Side-chain replacements in a minibinder against human ribosomal protein eL22-like

The starting design is a helical minibinder of 74 residues, and the modelling cannot place it on its target, human ribosomal protein eL22-like, with any certainty. All structures and binding outcomes here come from computation, not from measurement.

Target sequence: MAPQKDRKPKRSTWRFNLDLTHPVEDGIFDSGNFEQFLREKVKVNGKTGNLGNVVHIERFKNKITVVSEKQFSKRYLKYLTKKYLKKNNLRDWLRVVASDKETYELRYFQISQDEDESESED

Starting binder sequence: GPLSPGEKVALRAELTMRAATVKAMIKKYGPARLLQIYFREVEREMKKPEPDLKKSILQLELFKIQIERMIARQ

This is the structural model for those sequences.
Amino acid sequence: MAPQKDRKPKRSTWRFNLDLTHPVEDGIFDSGNFEQFLREKVKVNGKTGNLGNVVHIERFKNKITVVSEKQFSKRYLKYLTKKYLKKNNLRDWLRVVASDKETYELRYFQISQDEDESESED
Amino acid sequence: GPLSPGEKVALRAELTMRAATVKAMIKKYGPARLLQIYFREVEREMKKPEPDLKKSILQLELFKIQIERMIARQ
């Protein structure tokens, strides 16, 4: 067996997280149902329902991690998440916010004065 | 599954009670105009012959949570 010249090339792996903590703890969001939705809707080679060993989806506590061995954009994950929110009548109340480079968080819309963060507005 | 007649009666009563609670919270805490607009949209839905009971109850619960979180930040 030849010596290891075969340090694998830097792997192109895309990893993104969804933090569902607040709406799940409040009892208005079903993370298991959302996980299943993602498994069914993520496209691989233009086809849904075909994750195989290319896309791996894990749910731990109130977070979902998506790992892909093929090109997978953070924006695509946001799109799918918004689609789920619309289907479940949550789109008016929850927004998908980038909390860091690899993570989206579900946050409630901030219901405060449009021009001022004070409650003493008009 | 589909709602039975008994479930519709119960959800209607729950919807009415939850709307009264949120309305009282709006009066007490004076939340933002957008929240009051959303609440009026729910009130309008409730007046329909066949309102979406589950959606309306969900919206009122989210509304309550938003007001509670606003209060906690003060």

Each step makes one or more replacements in the current lead, meaning the best design so far, and is judged against that lead.

The first step is K55->N in the binder's third helix, trading a long, positive side chain for a short, neutral amide. Without a reliable pose, K55 has no contacts to describe. Computed binding stays just as poor. The variant also lacks a settled position, and the starting design remains the current lead.

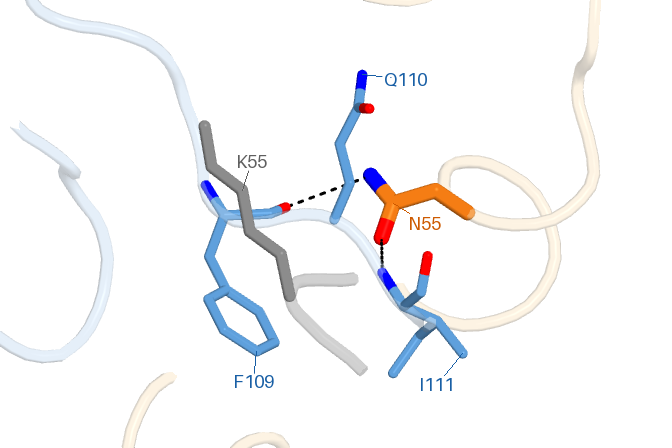
Binder replacement K55->N, with the old binder laid onto the new pose, the old side chain in gray, the new one in orange and target F109, Q110 and I111 in blue. Each close-up shows one of several predicted models, with close polar atoms joined by dashes; the text counts only contacts that most of the models share.

Next, Q59->L puts a hydrophobic side chain one turn further along that helix, in place of a glutamine with no assignable partner. This is expected to leave binding as weak as before. The placement is still uncertain, so the step says little about what position 59 prefers, and the leucine is dropped.

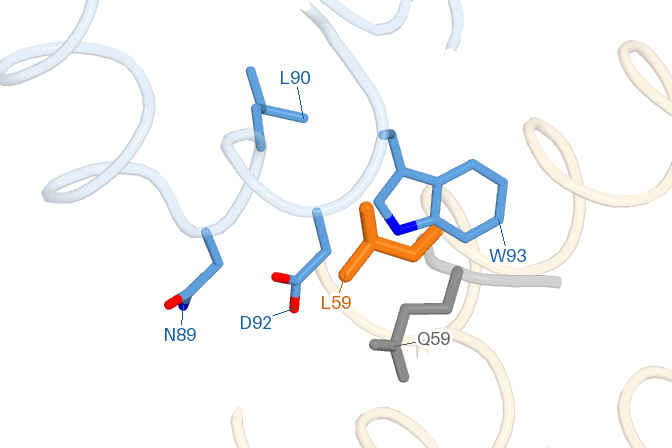
Binder replacement Q59->L, with target N89, L90, D92 and W93.

M70->H, also in the third helix, exchanges a flexible methionine, whose contacts are likewise unknown, for a more polar ring. Predicted binding hardly moves. No trustworthy pose emerges to interpret, and M70 stays.

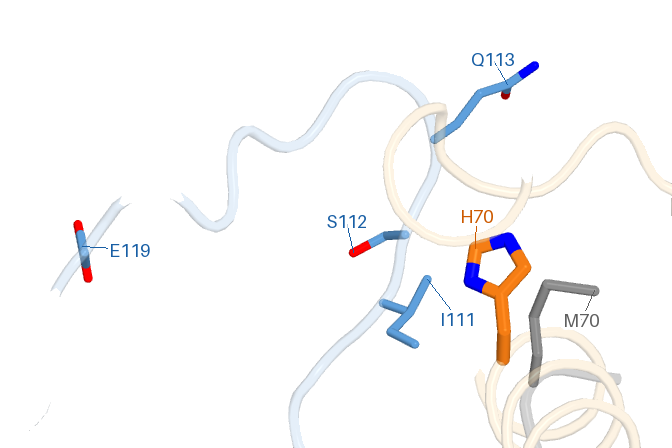
Binder replacement M70->H, shown with target I111, S112, Q113 and E119.

R69->V removes the positive charge next door and leaves a small, branched side chain. The arginine has no dependable contacts in the current lead. The replacement is expected neither to help nor to hurt: the design fares equally poorly, still has no defined seat on the target, and is set aside.

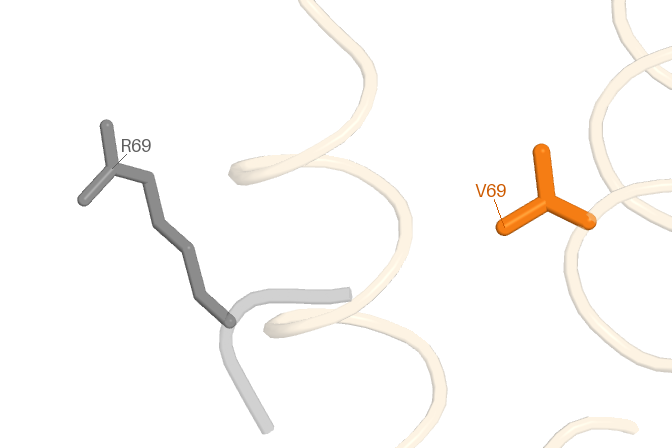
Binder replacement R69->V, with the old binder laid onto the new pose and no target residue near enough to draw.

The following step pairs I37->R, in the second helix, with K55->N. Neither old residue has an established target partner. Together they are predicted to boost binding greatly, and both pass into the new lead. The binder now has a defined pose, in which its N55 lies against target N89 and hydrogen bonds to it, a natural pairing of two amides. Binder R37 makes no lasting contact with the target.

Since K55->N achieved nothing alone, R37 evidently matters in this pair, although the contacts do not show why. Perhaps replacing a hydrophobic residue with a charged one discourages competing ways of docking. I37->R is not tried alone, so whether it needs N55 remains open.

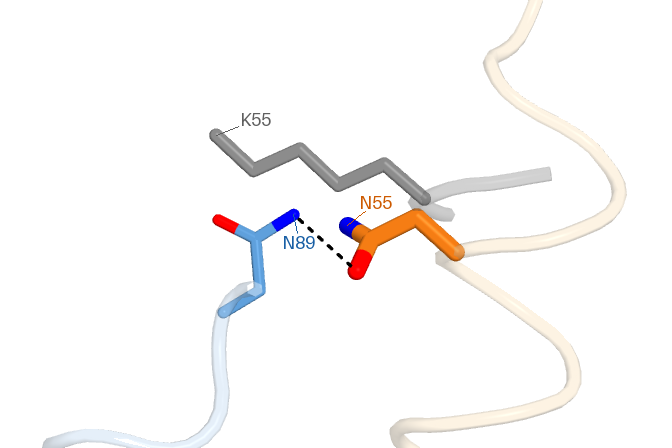
Binder replacement K55->N, with target N89.

R69->Y revisits the third helix, where the binder's arginine now rests against target Y108. Computed binding is essentially unchanged. The tyrosine rests on the same ring, suggesting that either an aromatic face or the long arginine side chain can cover it. Elsewhere, binder L34 gains contact with target I111, and binder E61 loses contact with target I28. Binder R73 gains a hydrogen bond to target Q110 but gives up its packing there and its bond to the I111 backbone. These shifts appear to balance, and R69 is kept.

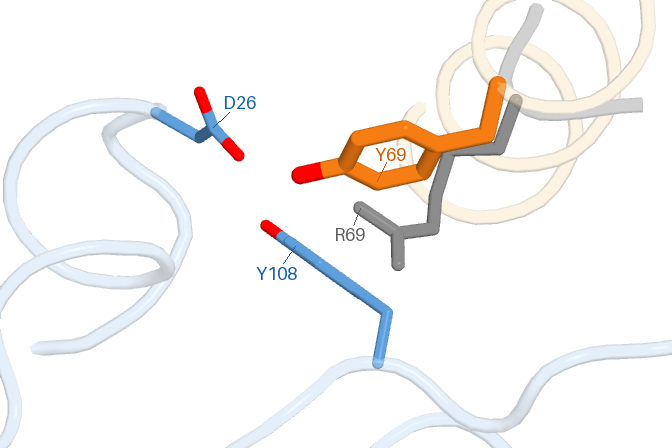
Binder replacement R69->Y, beside target D26 and Y108.

E61->K reverses the charge of a third-helix residue that lies against target I28. This is predicted to be advantageous, and K61 joins the current lead. The lysine touches the same isoleucine, so the contacts alone do not explain the gain. Electrostatics may: target D26 is close by and would tend to repel a glutamate, while the hydrocarbon stem of either side chain can lie on I28.

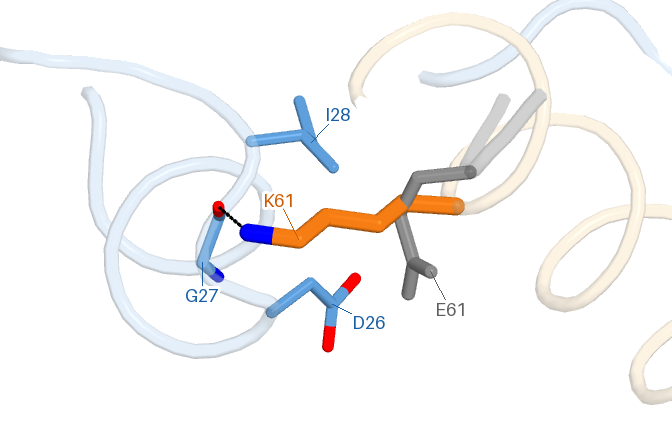
Binder replacement E61->K, near target D26, G27 and I28.

Y38->W enlarges an aromatic residue in the second helix that touches target W93. The replacement is predicted to be tolerated, without real benefit. Tryptophan reaches target D92 and I111 as well as W93. In addition, the backbone of binder A32 bonds to target Q113, and binder R33 meets target D122 and bonds to its backbone. More contacts need not mean better predicted binding, and tyrosine may already cover what matters here. The lead keeps Y38.

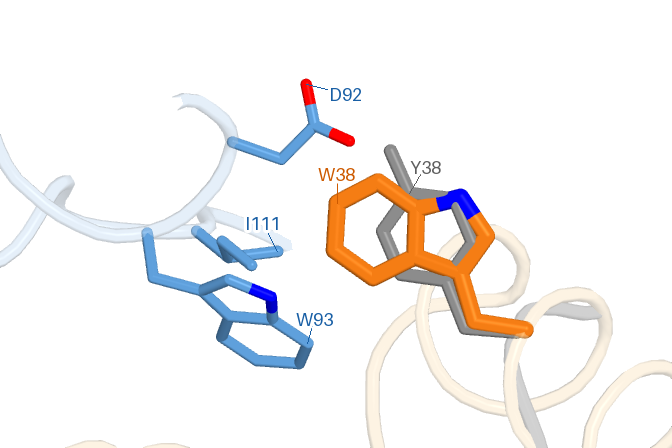
Binder replacement Y38->W, with the old binder laid onto the new pose and target D92, W93 and I111 drawn.

F63->I swaps an aromatic ring in the third helix, also in contact with target W93, for a smaller, branched hydrocarbon. Computed binding goes up sharply, and this variant becomes the current lead. I63 still sits against W93, and the backbone of binder A32 gains a hydrogen bond to target Q113. That bond also appeared with Y38->W without benefit, so it is unlikely to be the whole explanation. A plausible reading is that isoleucine fits the bulky tryptophan with less crowding, letting the surrounding interface settle.

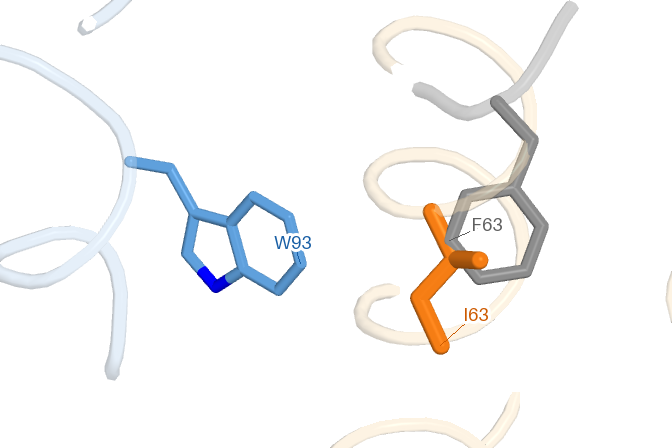
Binder replacement F63->I, against target W93.

R33->Y alters the beginning of the second helix. The arginine lies against target D114 and forms a salt bridge with it, while its backbone hydrogen bonds to the same residue. Binding is expected to stay about level. Tyrosine preserves only the backbone bond, and binder M70 picks up a contact with target Q113. The salt bridge therefore seems dispensable, as charge pairs exposed to water often are. With nothing gained, R33 remains.

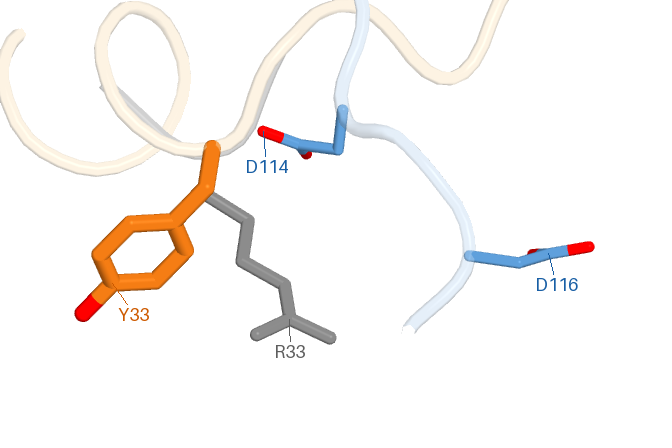
Binder replacement R33->Y, with target D114 and D116.

Y38->R puts a positive side chain in place of the binder tyrosine that leans on target W93. The change is predicted to be neutral, and it is not carried forward. Arginine maintains the W93 contact and adds a hydrogen bond to the backbone of target D92. Tyrosine, tryptophan and arginine all perform similarly here, perhaps because each is long enough to reach W93 and offers it a flat surface.

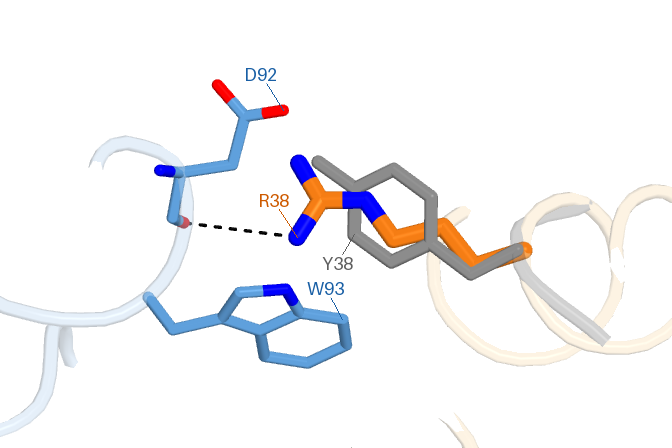
Binder replacement R at position 38 (Y38->R), alongside target D92 and W93.

G30->Q adds a side chain in the loop before the second helix, where the glycine backbone hydrogen bonds to target Q113. Computed binding holds steady. Glutamine makes the same backbone bond, and binder Y38 gains a contact with target D92. Because the interaction runs through the main chain, it can probably survive any replacement that preserves the loop's shape. The lead retains G30.

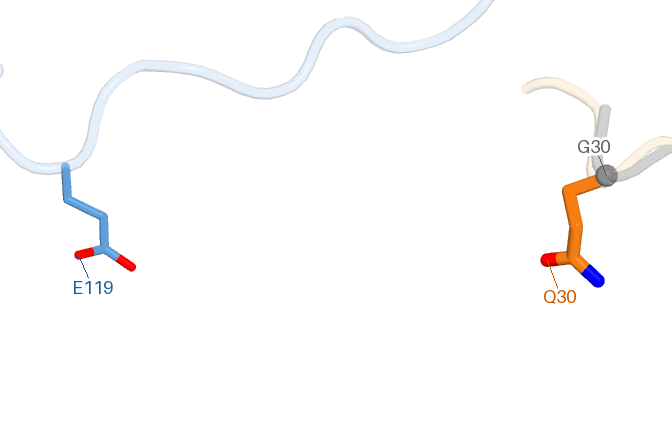
Binder replacement G30->Q, with target E119.

K61->Q neutralizes the binder lysine that lies on target I28. This is expected to make little difference, and K61 stays. Glutamine also lies on I28, and binder M70 again reaches target Q113. The result refines the reading of E61->K: if a neutral residue does about as well as a positive one, the earlier gain probably came more from removing the negative charge near target D26 than from adding an attraction.

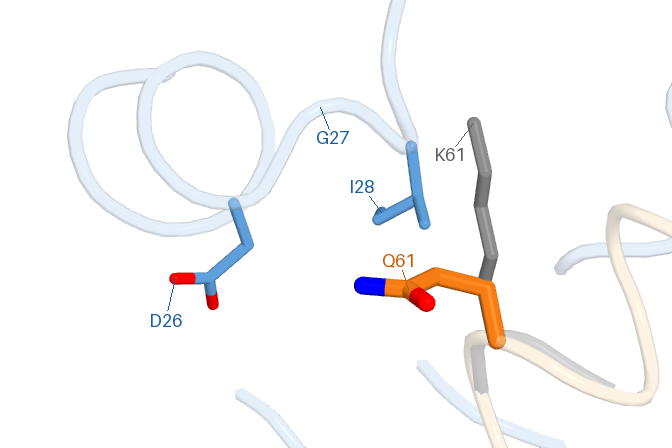
Binder replacement K61->Q, near target D26, G27 and I28.

Q59->E turns an amide into an acid of nearly the same shape. In the current lead, this glutamine hydrogen bonds to target W93 and to the backbone of target N89. The replacement is predicted to be tolerated, with binding much as before. Yet glutamate loses those bonds and only grazes W93. Binder L35 also loses its W93 contact, and the backbone of binder R33 loses its bond to target D114, while binder A32 comes to rest against target Q113. The contacts do not explain why these losses cost so little. Q59 is retained.

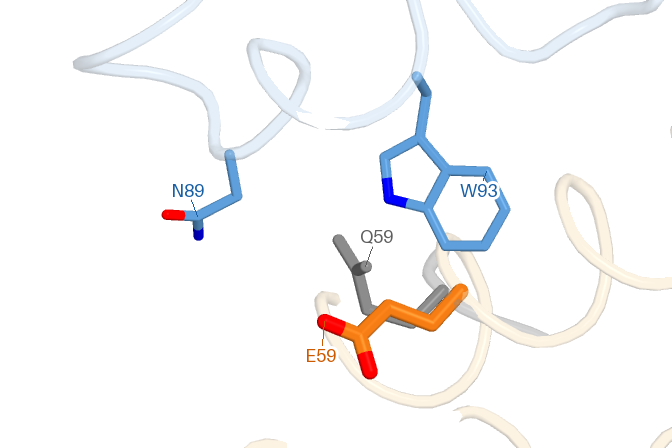
Binder replacement Q59->E, with target N89 and W93.

T16->E introduces a negative charge in the first helix, at a threonine with no persistent target contact. Predicted binding is about the same. The glutamate also stays clear of the target, which likely accounts for the result, and the only new contact is between binder M70 and target Q113. The current lead is unchanged.

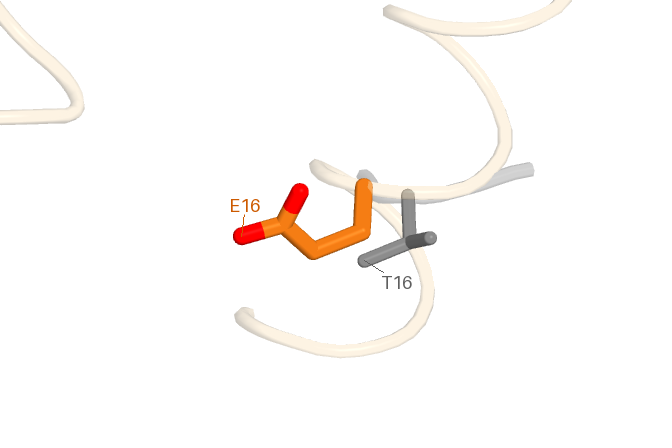
Binder replacement T16->E, with no target residue close enough to be shown.

A32->E places a longer, charged side chain in the loop before the second helix, where the alanine backbone hydrogen bonds to target Q113. This is predicted to diminish binding, so A32 stays. The glutamate lies along target I111, S112 and Q113, but the backbone bonds from binder positions 30 and 32 to Q113 disappear. Binder R33 also loses its packing and backbone bond with target D114. A new bond from the backbone of binder P31 to Q113 apparently does not compensate. The larger side chain probably shifts the loop out of register, and its charge may be unwelcome near D114.

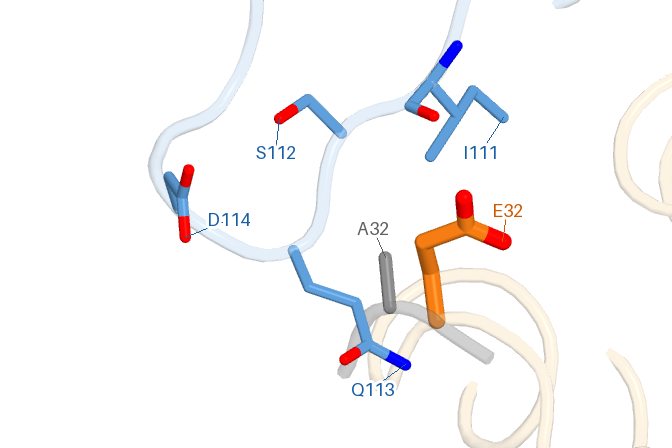
Binder replacement A32->E, with target I111, S112, Q113 and D114.

The best design overall is the lead established by F63->I, which carries I37->R, K55->N, E61->K and F63->I. It is predicted to bind far better than the start, and its interface is modelled with confidence.

Final binder sequence: GPLSPGEKVALRAELTMRAATVKAMIKKYGPARLLQRYFREVEREMKKPEPDLKNSILQLKLIKIQIERMIARQ

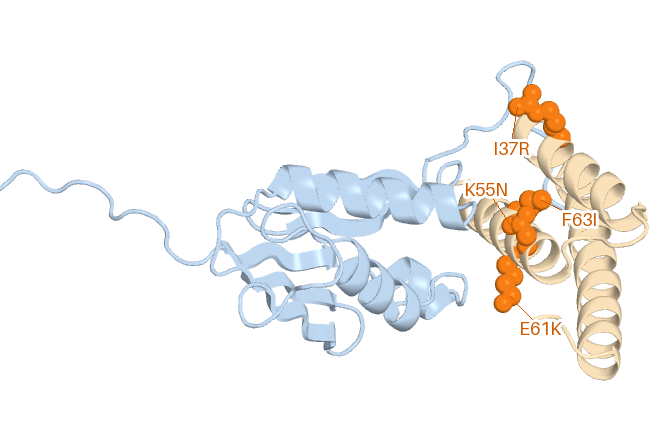
The whole final complex, with the target in pale blue, the binder in pale orange and the side chains that differ from the start as orange spheres.

The predictions favor a binder that covers the target's hydrophobic loop residues I28, L90, W93 and I111. Binder L58, L62, I63 and I65 in the third helix, and L34, L35 and Y38 in the second, supply that surface. Against target W93, position 63 does much better with compact isoleucine than with phenylalanine, whereas position 38 accepts tyrosine, tryptophan or arginine. Binder position 69 can cover target Y108 with either arginine or tyrosine.

Polar contacts surround this patch. Binder N55 and Q59 bond to target N89, although the Q59 bonds appear dispensable, and binder Q66 and R73 bond to the target backbone at F109 and I111, respectively. The binder backbone at positions 30, 32 and 33 holds target Q113 and D114, with small alanine preferred over glutamate at 32. Away from the contacts, arginine is favored over isoleucine at binder position 37, at least alongside N55. The predictions argue against a bulky ring at 63, a long acidic side chain at 32, and a negative charge at 61, where lysine or neutral glutamine better suits the neighborhood of target D26.